The target is a CBS domain-containing protein from Halobacteria.

Target sequence: MDDVFVGSLMSSPVYTVRPDTAVQVVGSTMLDRGIGSAIVVDEEGRLEGILTATDFVRIVAESDDTDATVGDVMSTDLVTVTADEHIQTAANLVIEHGFHHLPVVDGETVIGVVTTTDLTAYISDRVTPTPN

Starting binder sequence: RLRELIRELGAESPEKEQQLRTLVRTVRRLKARGRSEEKAVEESRMAARKNGFDPDDAEIIAREAYAQ

Computed backbone of the complex, before any changes:
């Protein structure tokens, strides 16, 4: 199957934050930029976690404290892909793990994010090939 | 030479320079997996449009990376 690679569909650069960032700041930034996730990195840019819009739903449902930091609430059960993997691999990981956002890494460094929206948009475009 | 092209085309911002470096690595891996030059260029232009940088610059970089 002649499939495109993750690098062609990923968003780059990605919004990154530190674990000690206040969740309110992250939420505000996500709204301003119209994005669904923030990637959590250490001082050296290494992937530590992810904070998604769904996480903010959980925070509101379980807490009324806006003093929480990203490190307090982030997801650390991470699945990643590389830019030169087929989008089918990314789609399989989304299905297997139920994630909607996959960090794209180069070694330990986060270089982007690919989402279910990205994958769906590509598949939709390919369903109607032009006849020769 | 790729390094010179990346600096020239990416001089607008460190963000664009980083995107072009990522593109080079991706194209080289695509070539190793048997992707044709024209398909690699098409995918590079897709990445540029997605991320708001000039698809013509992406094409220049992709073709140079593929030639090496």
């Amino acid at each position: 199957m002649d499939d495109v690679f993750v690098g062609s569909l990923m968003s780059s650069p990605v919004y990154t934050v530190r674990p000690d960032t206040a969740v309110q700041v992250v939420g505000s930034t996500m709204l301003d930029r119209g994005i669904g996730s923030a990637i959590v990195v250490d001082e050296e840019g290494r992937l530590e976690g992810i904070l998604t819009a769904t996480d903010f739903v959980r925070i509101v449902a379980e807490s009324d404290d806006t003093d929480a930091t990203v490190g307090d609430v982030m997801s650390t059960d991470l699945v990643t892909v590389t830019a030169d993997e087929h989008i089918q691999t990314a789609a399989n990981l989304v299905i297997e793990h139920g994630f909607h956002h996959l960090p794209v890494v180069d070694g330990e460094t986060v270089i982007g994010v690919v989402t279910t929206t990205d994958l769906t948009a590509y598949i939709s475009d390919r369903v109607t090939p032009t006849p020769n | 030479r790729l390094r010179e092209l990346i600096r020239e085309l990416g001089a607008e911002s460190p963000e664009k320079e980083q995107q072009l470096r990522t593109l080079v690595r991706t194209v080289r891996r695509l070539k190793a997996r048997g992707r044709s030059e024209e398909k690699a260029v098409e995918e590079s232009r897709m990445a540029a449009r997605k991320n708001g940088f000039d698809p013509d610059d992406a094409e220049i970089i992709a073709r140079e990376a593929y030639a090496q």

All structures and outcomes here are computed, so each verdict reflects a prediction rather than a laboratory measurement.

What does leucine in place of Asn51, in helix 3 of the starting binder, do?

Result: The modelled interface deteriorates. Neither version is placed reliably on the target, so contacts cannot explain why. The starting design remains the current lead.

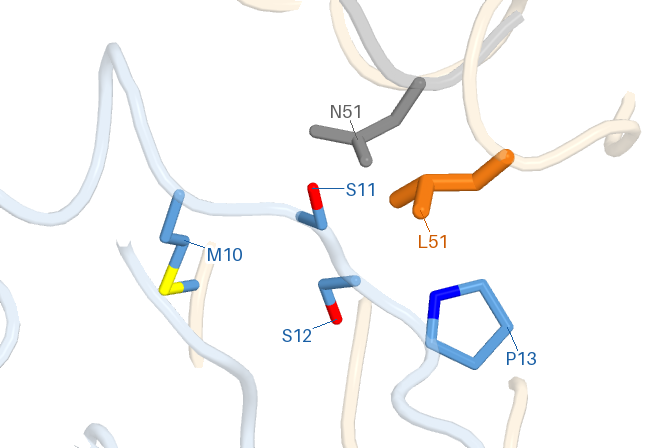
Leucine (orange) in place of Asn51 (gray), with target residues Met10, Ser11, Ser12 and Pro13 in blue. Dashes in these pictures mark polar contacts in a single prediction; some don't hold up in repeat predictions, and the text doesn't count them.

How does the binder fare with isoleucine in place of Gln19, in helix 2?

Result: The modelled interface is about the same. The binder still has no settled position, and the replacement is not kept.

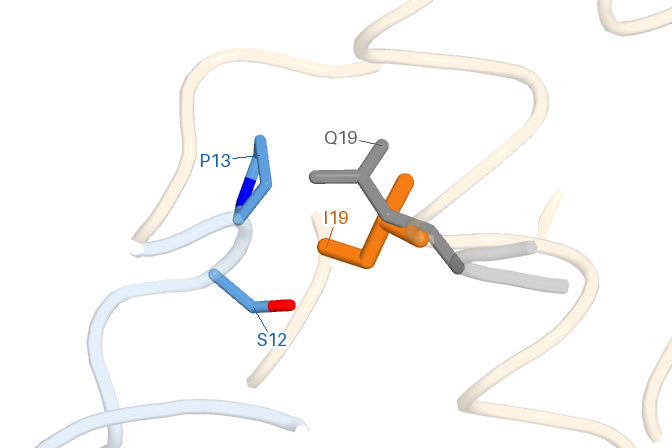
Isoleucine in place of Gln19, with target Ser12 and Pro13.

What happens with serine in place of the binder's Asn51?

Result: This step makes the modelled interface deteriorate and is dropped. A smaller polar side chain fails to stand in for asparagine, as hydrophobic leucine does, but there are no dependable contacts to interpret.

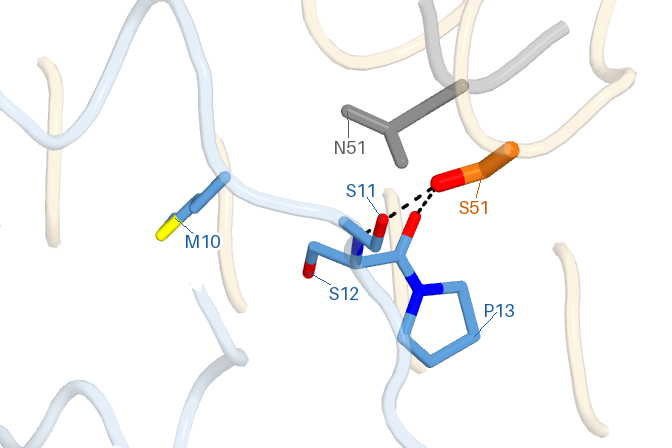
Serine in place of Asn51, with target Met10, Ser11, Ser12 and Pro13.

What is the effect of phenylalanine in place of Glu15, in the binder's helix 2?

Result: Little changes in the modelled interface. Placement is uncertain with either the acid or the ring, and Glu15 stays.

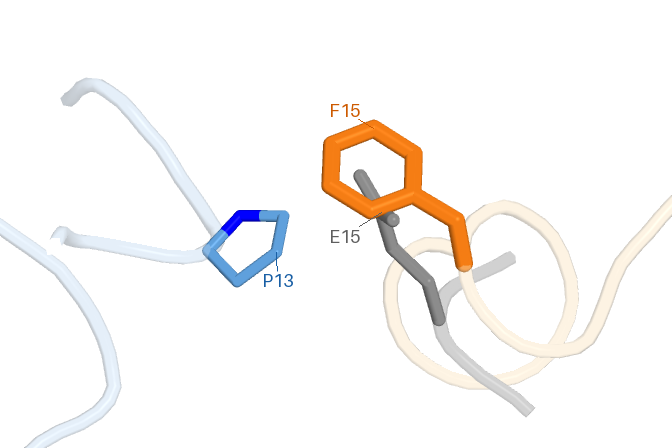
Phenylalanine in place of Glu15, with target Pro13.

What follows from arginine in place of Glu43, in the binder's helix 3?

Result: The modelled interface deteriorates, so the current lead stands. Reversing the charge yields no trustworthy arrangement of the two proteins, leaving the cause unclear.

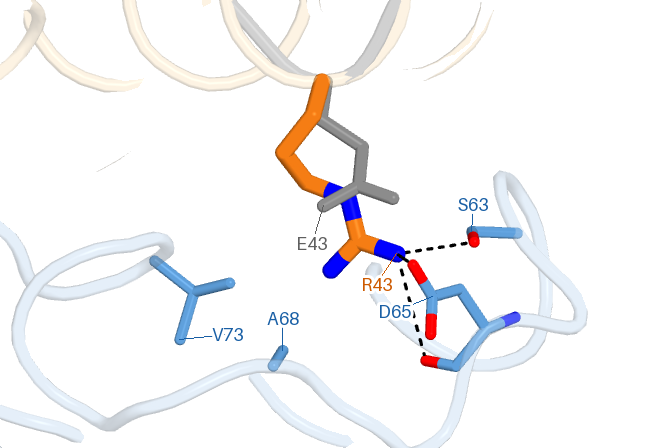
Arginine in place of Glu43, with the old binder laid onto the new pose beside target Ser63, Asp65, Ala68 and Val73.

How does tyrosine in place of the binder's Gln19 compare?

Result: The modelled interface holds level. The binder now takes a definite position, with Tyr19 against target Ser12, but this brings no clear advantage and the replacement is set aside.

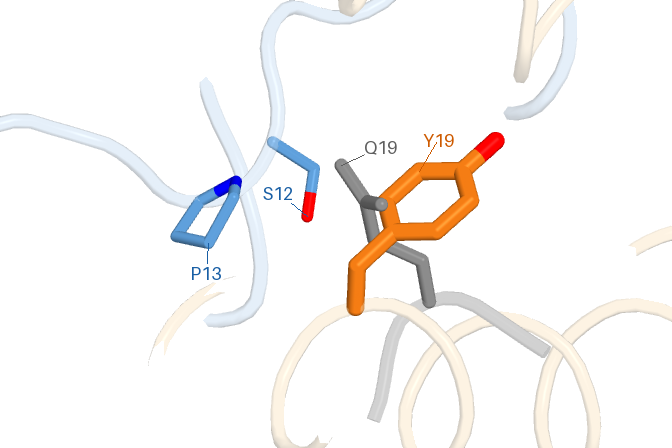
Tyrosine in place of Gln19, with target Ser12 and Pro13.

What does serine in place of Arg25, in the binder's helix 2, do?

Result: There is no real change in the modelled interface. Ser25 hydrogen-bonds to target Asp106, but the current lead offers no reliable contacts for comparison. Arg25 stays.

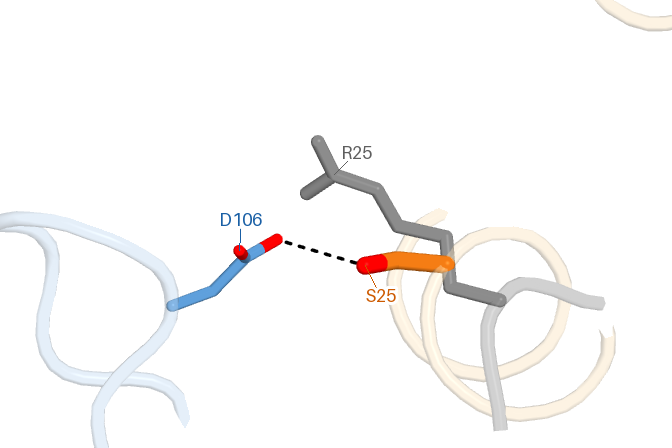
Serine in place of Arg25, with target Asp106.

What happens with asparagine in place of the binder's Glu43?

Result: The modelled interface improves, and this variant becomes the current lead. Where placement was uncertain, Asn43 now hydrogen-bonds to the backbone of target Asp3 and Phe5, rests against Phe5 and Ser8, and bonds to Ser8 through both side chain and backbone. A short, neutral amide can donate and accept hydrogen bonds, which probably suits this stretch better than the longer, charged glutamate or arginine.

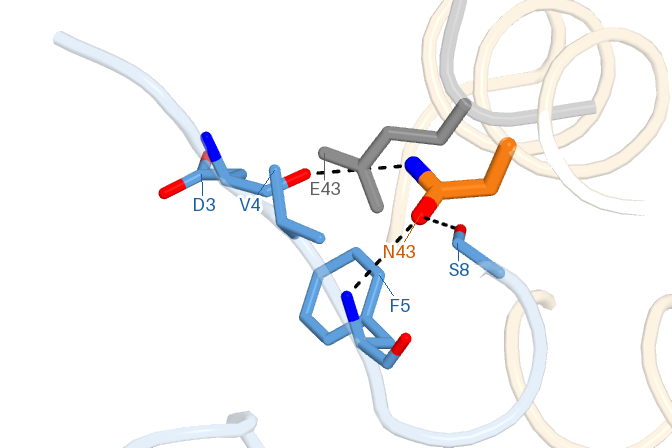
Asparagine in place of Glu43, with target Asp3, Val4, Phe5 and Ser8.

How does the current lead respond to tyrosine in place of Asn51?

Result: Its modelled interface deteriorates. Asn51 hydrogen-bonds to the backbone of target Met10 and Ser12 and lies against Ser11 and Ser12. Tyrosine retains only the Met10 bond and the Ser12 packing, although binder Lys50 gains a bond to the backbone of target Leu9. Since leucine and serine also fall short, the amide seems well matched to this target loop. Asn51 stays.

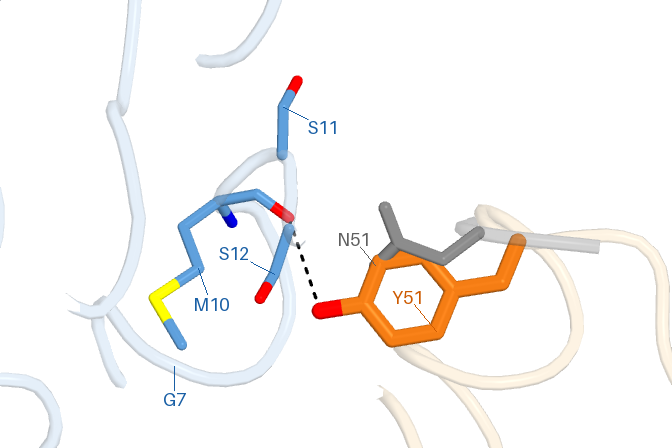
Tyrosine in place of Asn51, with target Gly7, Met10, Ser11 and Ser12.

What is the effect of isoleucine in place of Lys50, in the binder's helix 3?

Result: The modelled interface deteriorates sharply. Lys50 lies along target Leu9 and Met10 and forms a salt bridge with Asp118, whereas the isoleucine variant cannot be placed reliably. Lysine's reach and positive charge probably both matter, and it is retained.

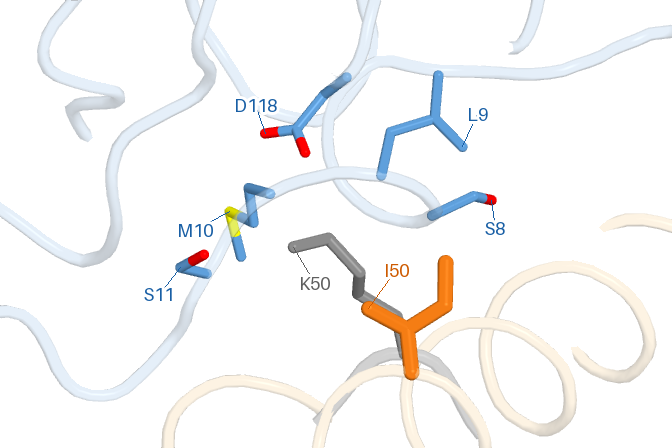
Isoleucine in place of Lys50, with the variant laid onto the earlier pose beside target Ser8, Leu9, Met10, Ser11 and Asp118.

What follows from phenylalanine in place of the binder's Gln19?

Result: With this step the modelled interface improves, and Phe19 joins Asn43 in the current lead. Glutamine hydrogen-bonds to the backbone of target Ser12 and touches Ser12 and Pro13, while the ring keeps only the Ser12 packing. Binder Arg35 also loses its hydrogen bond to target His86, and binder Lys50 its contact with target Met10. These losses do not explain the gain.

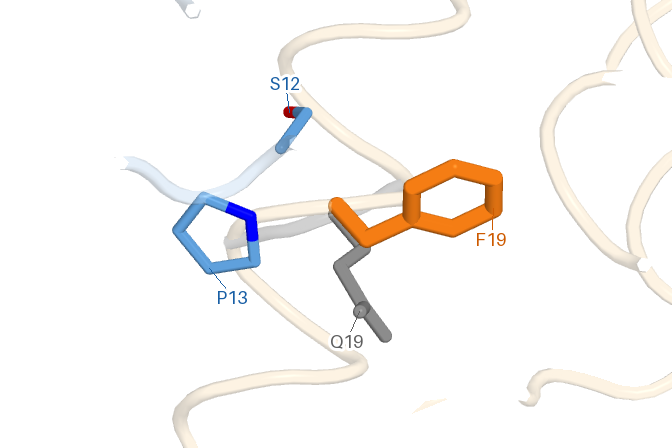
Phenylalanine in place of Gln19, with target Ser12 and Pro13.

What does isoleucine in place of Gln18, in the binder's helix 2, do?

Result: It leaves the modelled interface much as it is. Both side chains sit against target Pro13, suggesting that this contact does not need an amide. Gln18 stays.

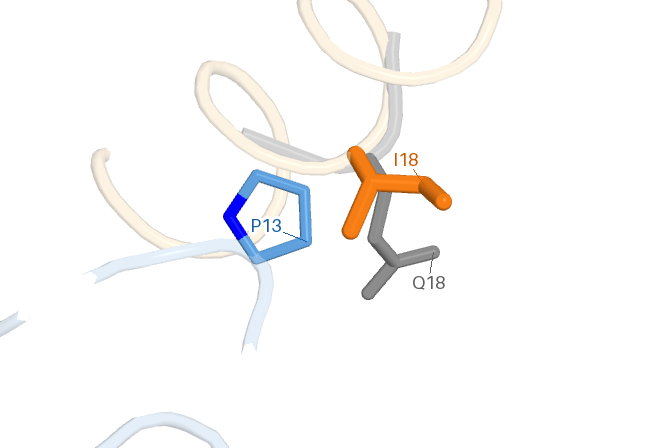
Isoleucine in place of Gln18, with target Pro13.

How does the binder fare with isoleucine in place of Phe19?

Result: The modelled interface deteriorates greatly, so Phe19 is kept. Isoleucine still meets target Ser12, and binder Lys50 regains target Met10, but binder Arg25 and Arg29 lose their packing against target Asp106 and Thr82, respectively. A flat ring may seat helix 2 better than a branched side chain. Isoleucine's neutral showing in the starting design may reflect the lack of a settled position to disturb.

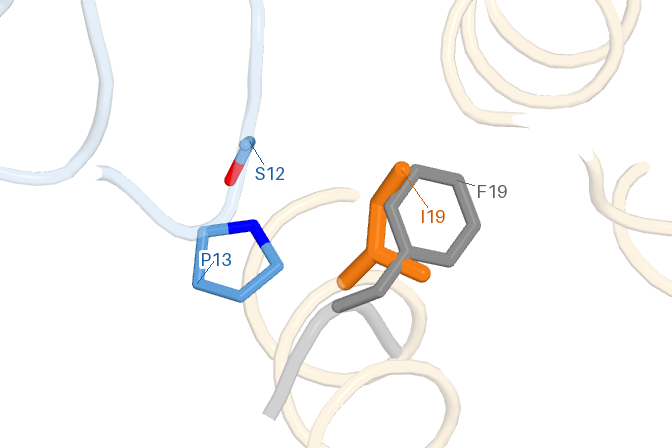
Isoleucine in place of Phe19, with target Ser12 and Pro13.

What happens with phenylalanine in place of Thr26, in the binder's helix 2?

Result: The modelled interface improves, and Phe26 is carried into the current lead. Threonine reaches only target Ala83, while the ring also meets Phe5, Gly7 and Ser8. The larger hydrophobic side chain probably fills space between these separate stretches of the target chain.

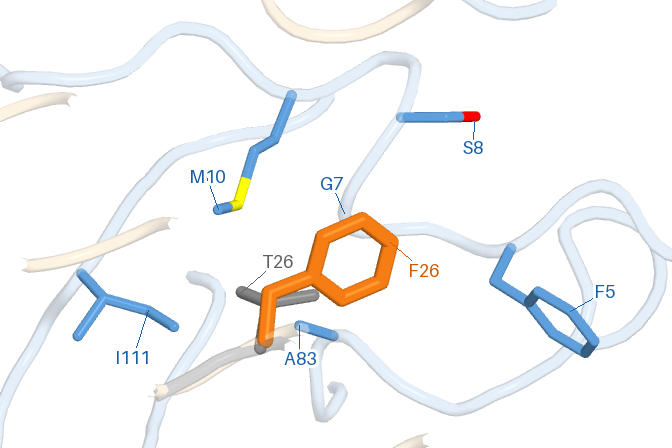
Phenylalanine in place of Thr26, with target Phe5, Gly7, Ser8, Met10, Ala83 and Ile111.

How does lysine in place of the binder's Arg25 compare?

Result: The modelled interface is essentially unchanged. Arginine rests on target Asp106 and forms a salt bridge with it, whereas lysine only grazes Asp106 and Ile111. Binder Glu15 gains contact with target Pro13. Together with the serine step, this suggests the bridge is dispensable, though Arg25 stays.

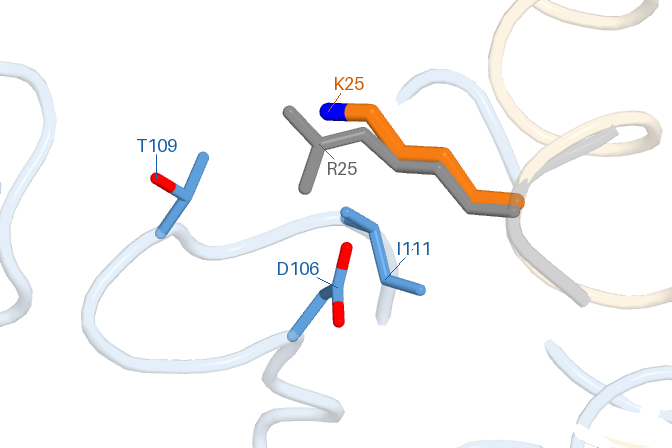
Lysine in place of Arg25, with target Asp106, Thr109 and Ile111.

What is the effect of isoleucine in place of Thr22, in the binder's helix 2?

Result: The modelled interface holds steady. Isoleucine keeps threonine's contact with target Ile111 and adds Pro13, so extra packing does not always bring a predicted benefit. The current lead keeps Thr22.

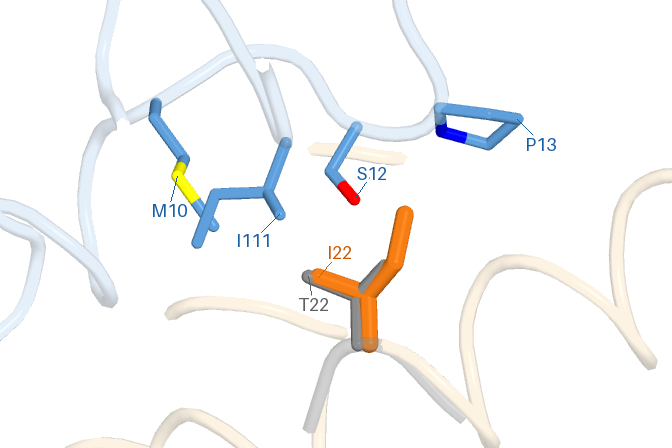
Isoleucine in place of Thr22, with target Met10, Ser12, Pro13 and Ile111.

What follows from tyrosine in place of Arg29, in the binder's helix 2?

Result: Here the modelled interface deteriorates. Arginine lies against target Asp84 and forms salt bridges with Asp84 and Asp106. Tyrosine touches both and hydrogen-bonds to Asp106, while binder Glu15 gains contact with target Pro13. Neutral contacts apparently cannot make up for charge pairing at this acidic patch, and Arg29 stays.

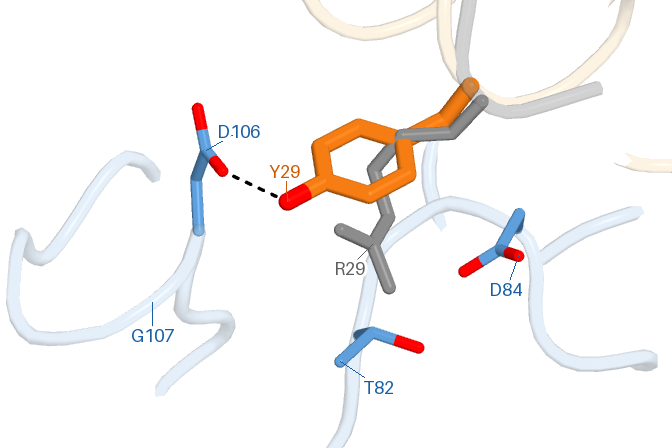
Tyrosine in place of Arg29, with target Thr82, Asp84, Asp106 and Gly107.

What does tyrosine in place of Lys39, in the binder's helix 3, do?

Result: The modelled interface deteriorates severely, and the replacement is dropped. Lysine touches target Asp3 and forms a salt bridge with it. Tyrosine lies against target Met1 and Asp3 but carries no positive charge, making the lost bridge the likely cause.

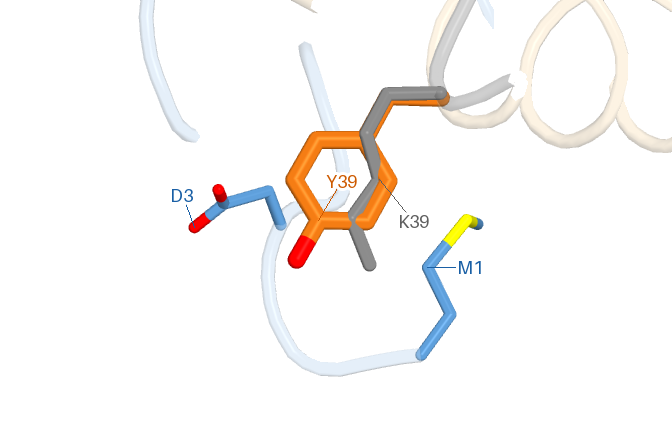
Tyrosine in place of Lys39, with target Met1 and Asp3.

How does the current lead now respond to phenylalanine in place of Glu15?

Result: Its modelled interface stays about the same. Glutamate only brushes target Pro13, and the ring's fuller contact there adds no clear benefit. Glu15 is retained.

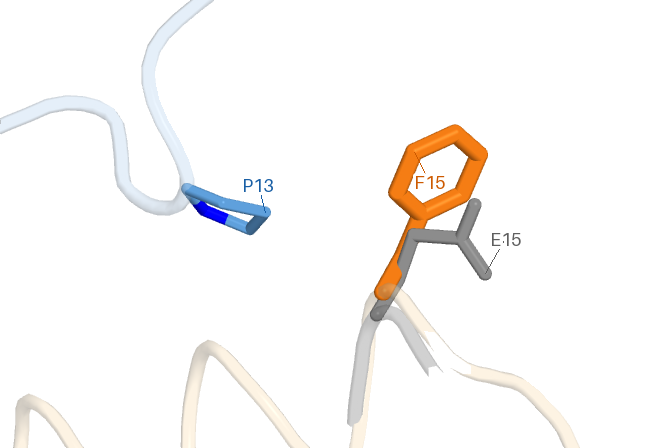
Phenylalanine in place of Glu15, with target Pro13.

The best design overall has asparagine in place of Glu43, phenylalanine in place of Gln19 and phenylalanine in place of Thr26. Its modelled interface improves greatly on that of the starting design and is predicted with confidence.

Final binder sequence: RLRELIRELGAESPEKEQFLRTLVRFVRRLKARGRSEEKAVENSRMAARKNGFDPDDAEIIAREAYAQ

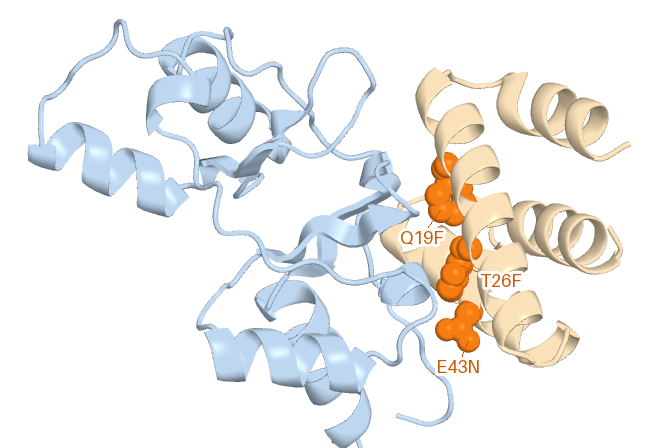
The whole final complex, with the target in pale blue, the binder in pale orange and the side chains that differ from the start as orange spheres.

For this target, the predictions favor a binder whose helix 3 offers small amides and long, positive side chains. Asn43 and Asn51 hydrogen-bond to the backbone near the target's amino terminus, while Lys39 and Lys50 pair with target Asp3 and Asp118, respectively. Binder Met46 and Ala47 add contacts around target Ser8, though neither is tested by replacement.

On helix 2, the predictions favor phenylalanine at position 19, against target Ser12, and at position 26, among target Phe5, Gly7, Ser8 and Ala83. They also favor arginine at position 29, bridging target Asp84 and Asp106. Binder Leu30, Arg33 and the loop residue Arg35 extend the interface around target Phe5 and Asp84 but remain untested. Binder positions 15, 18, 22 and 25 tolerate the replacements tried, and added hydrophobic contact with target Pro13 earns little.

The choices to avoid in the binder, according to these predictions, are glutamate or arginine at 43, leucine, serine or tyrosine at 51, and isoleucine instead of the ring at 19. Trading the positive side chains at 29, 39 or 50 for neutral bulk is also disfavored, most heavily at the two lysines.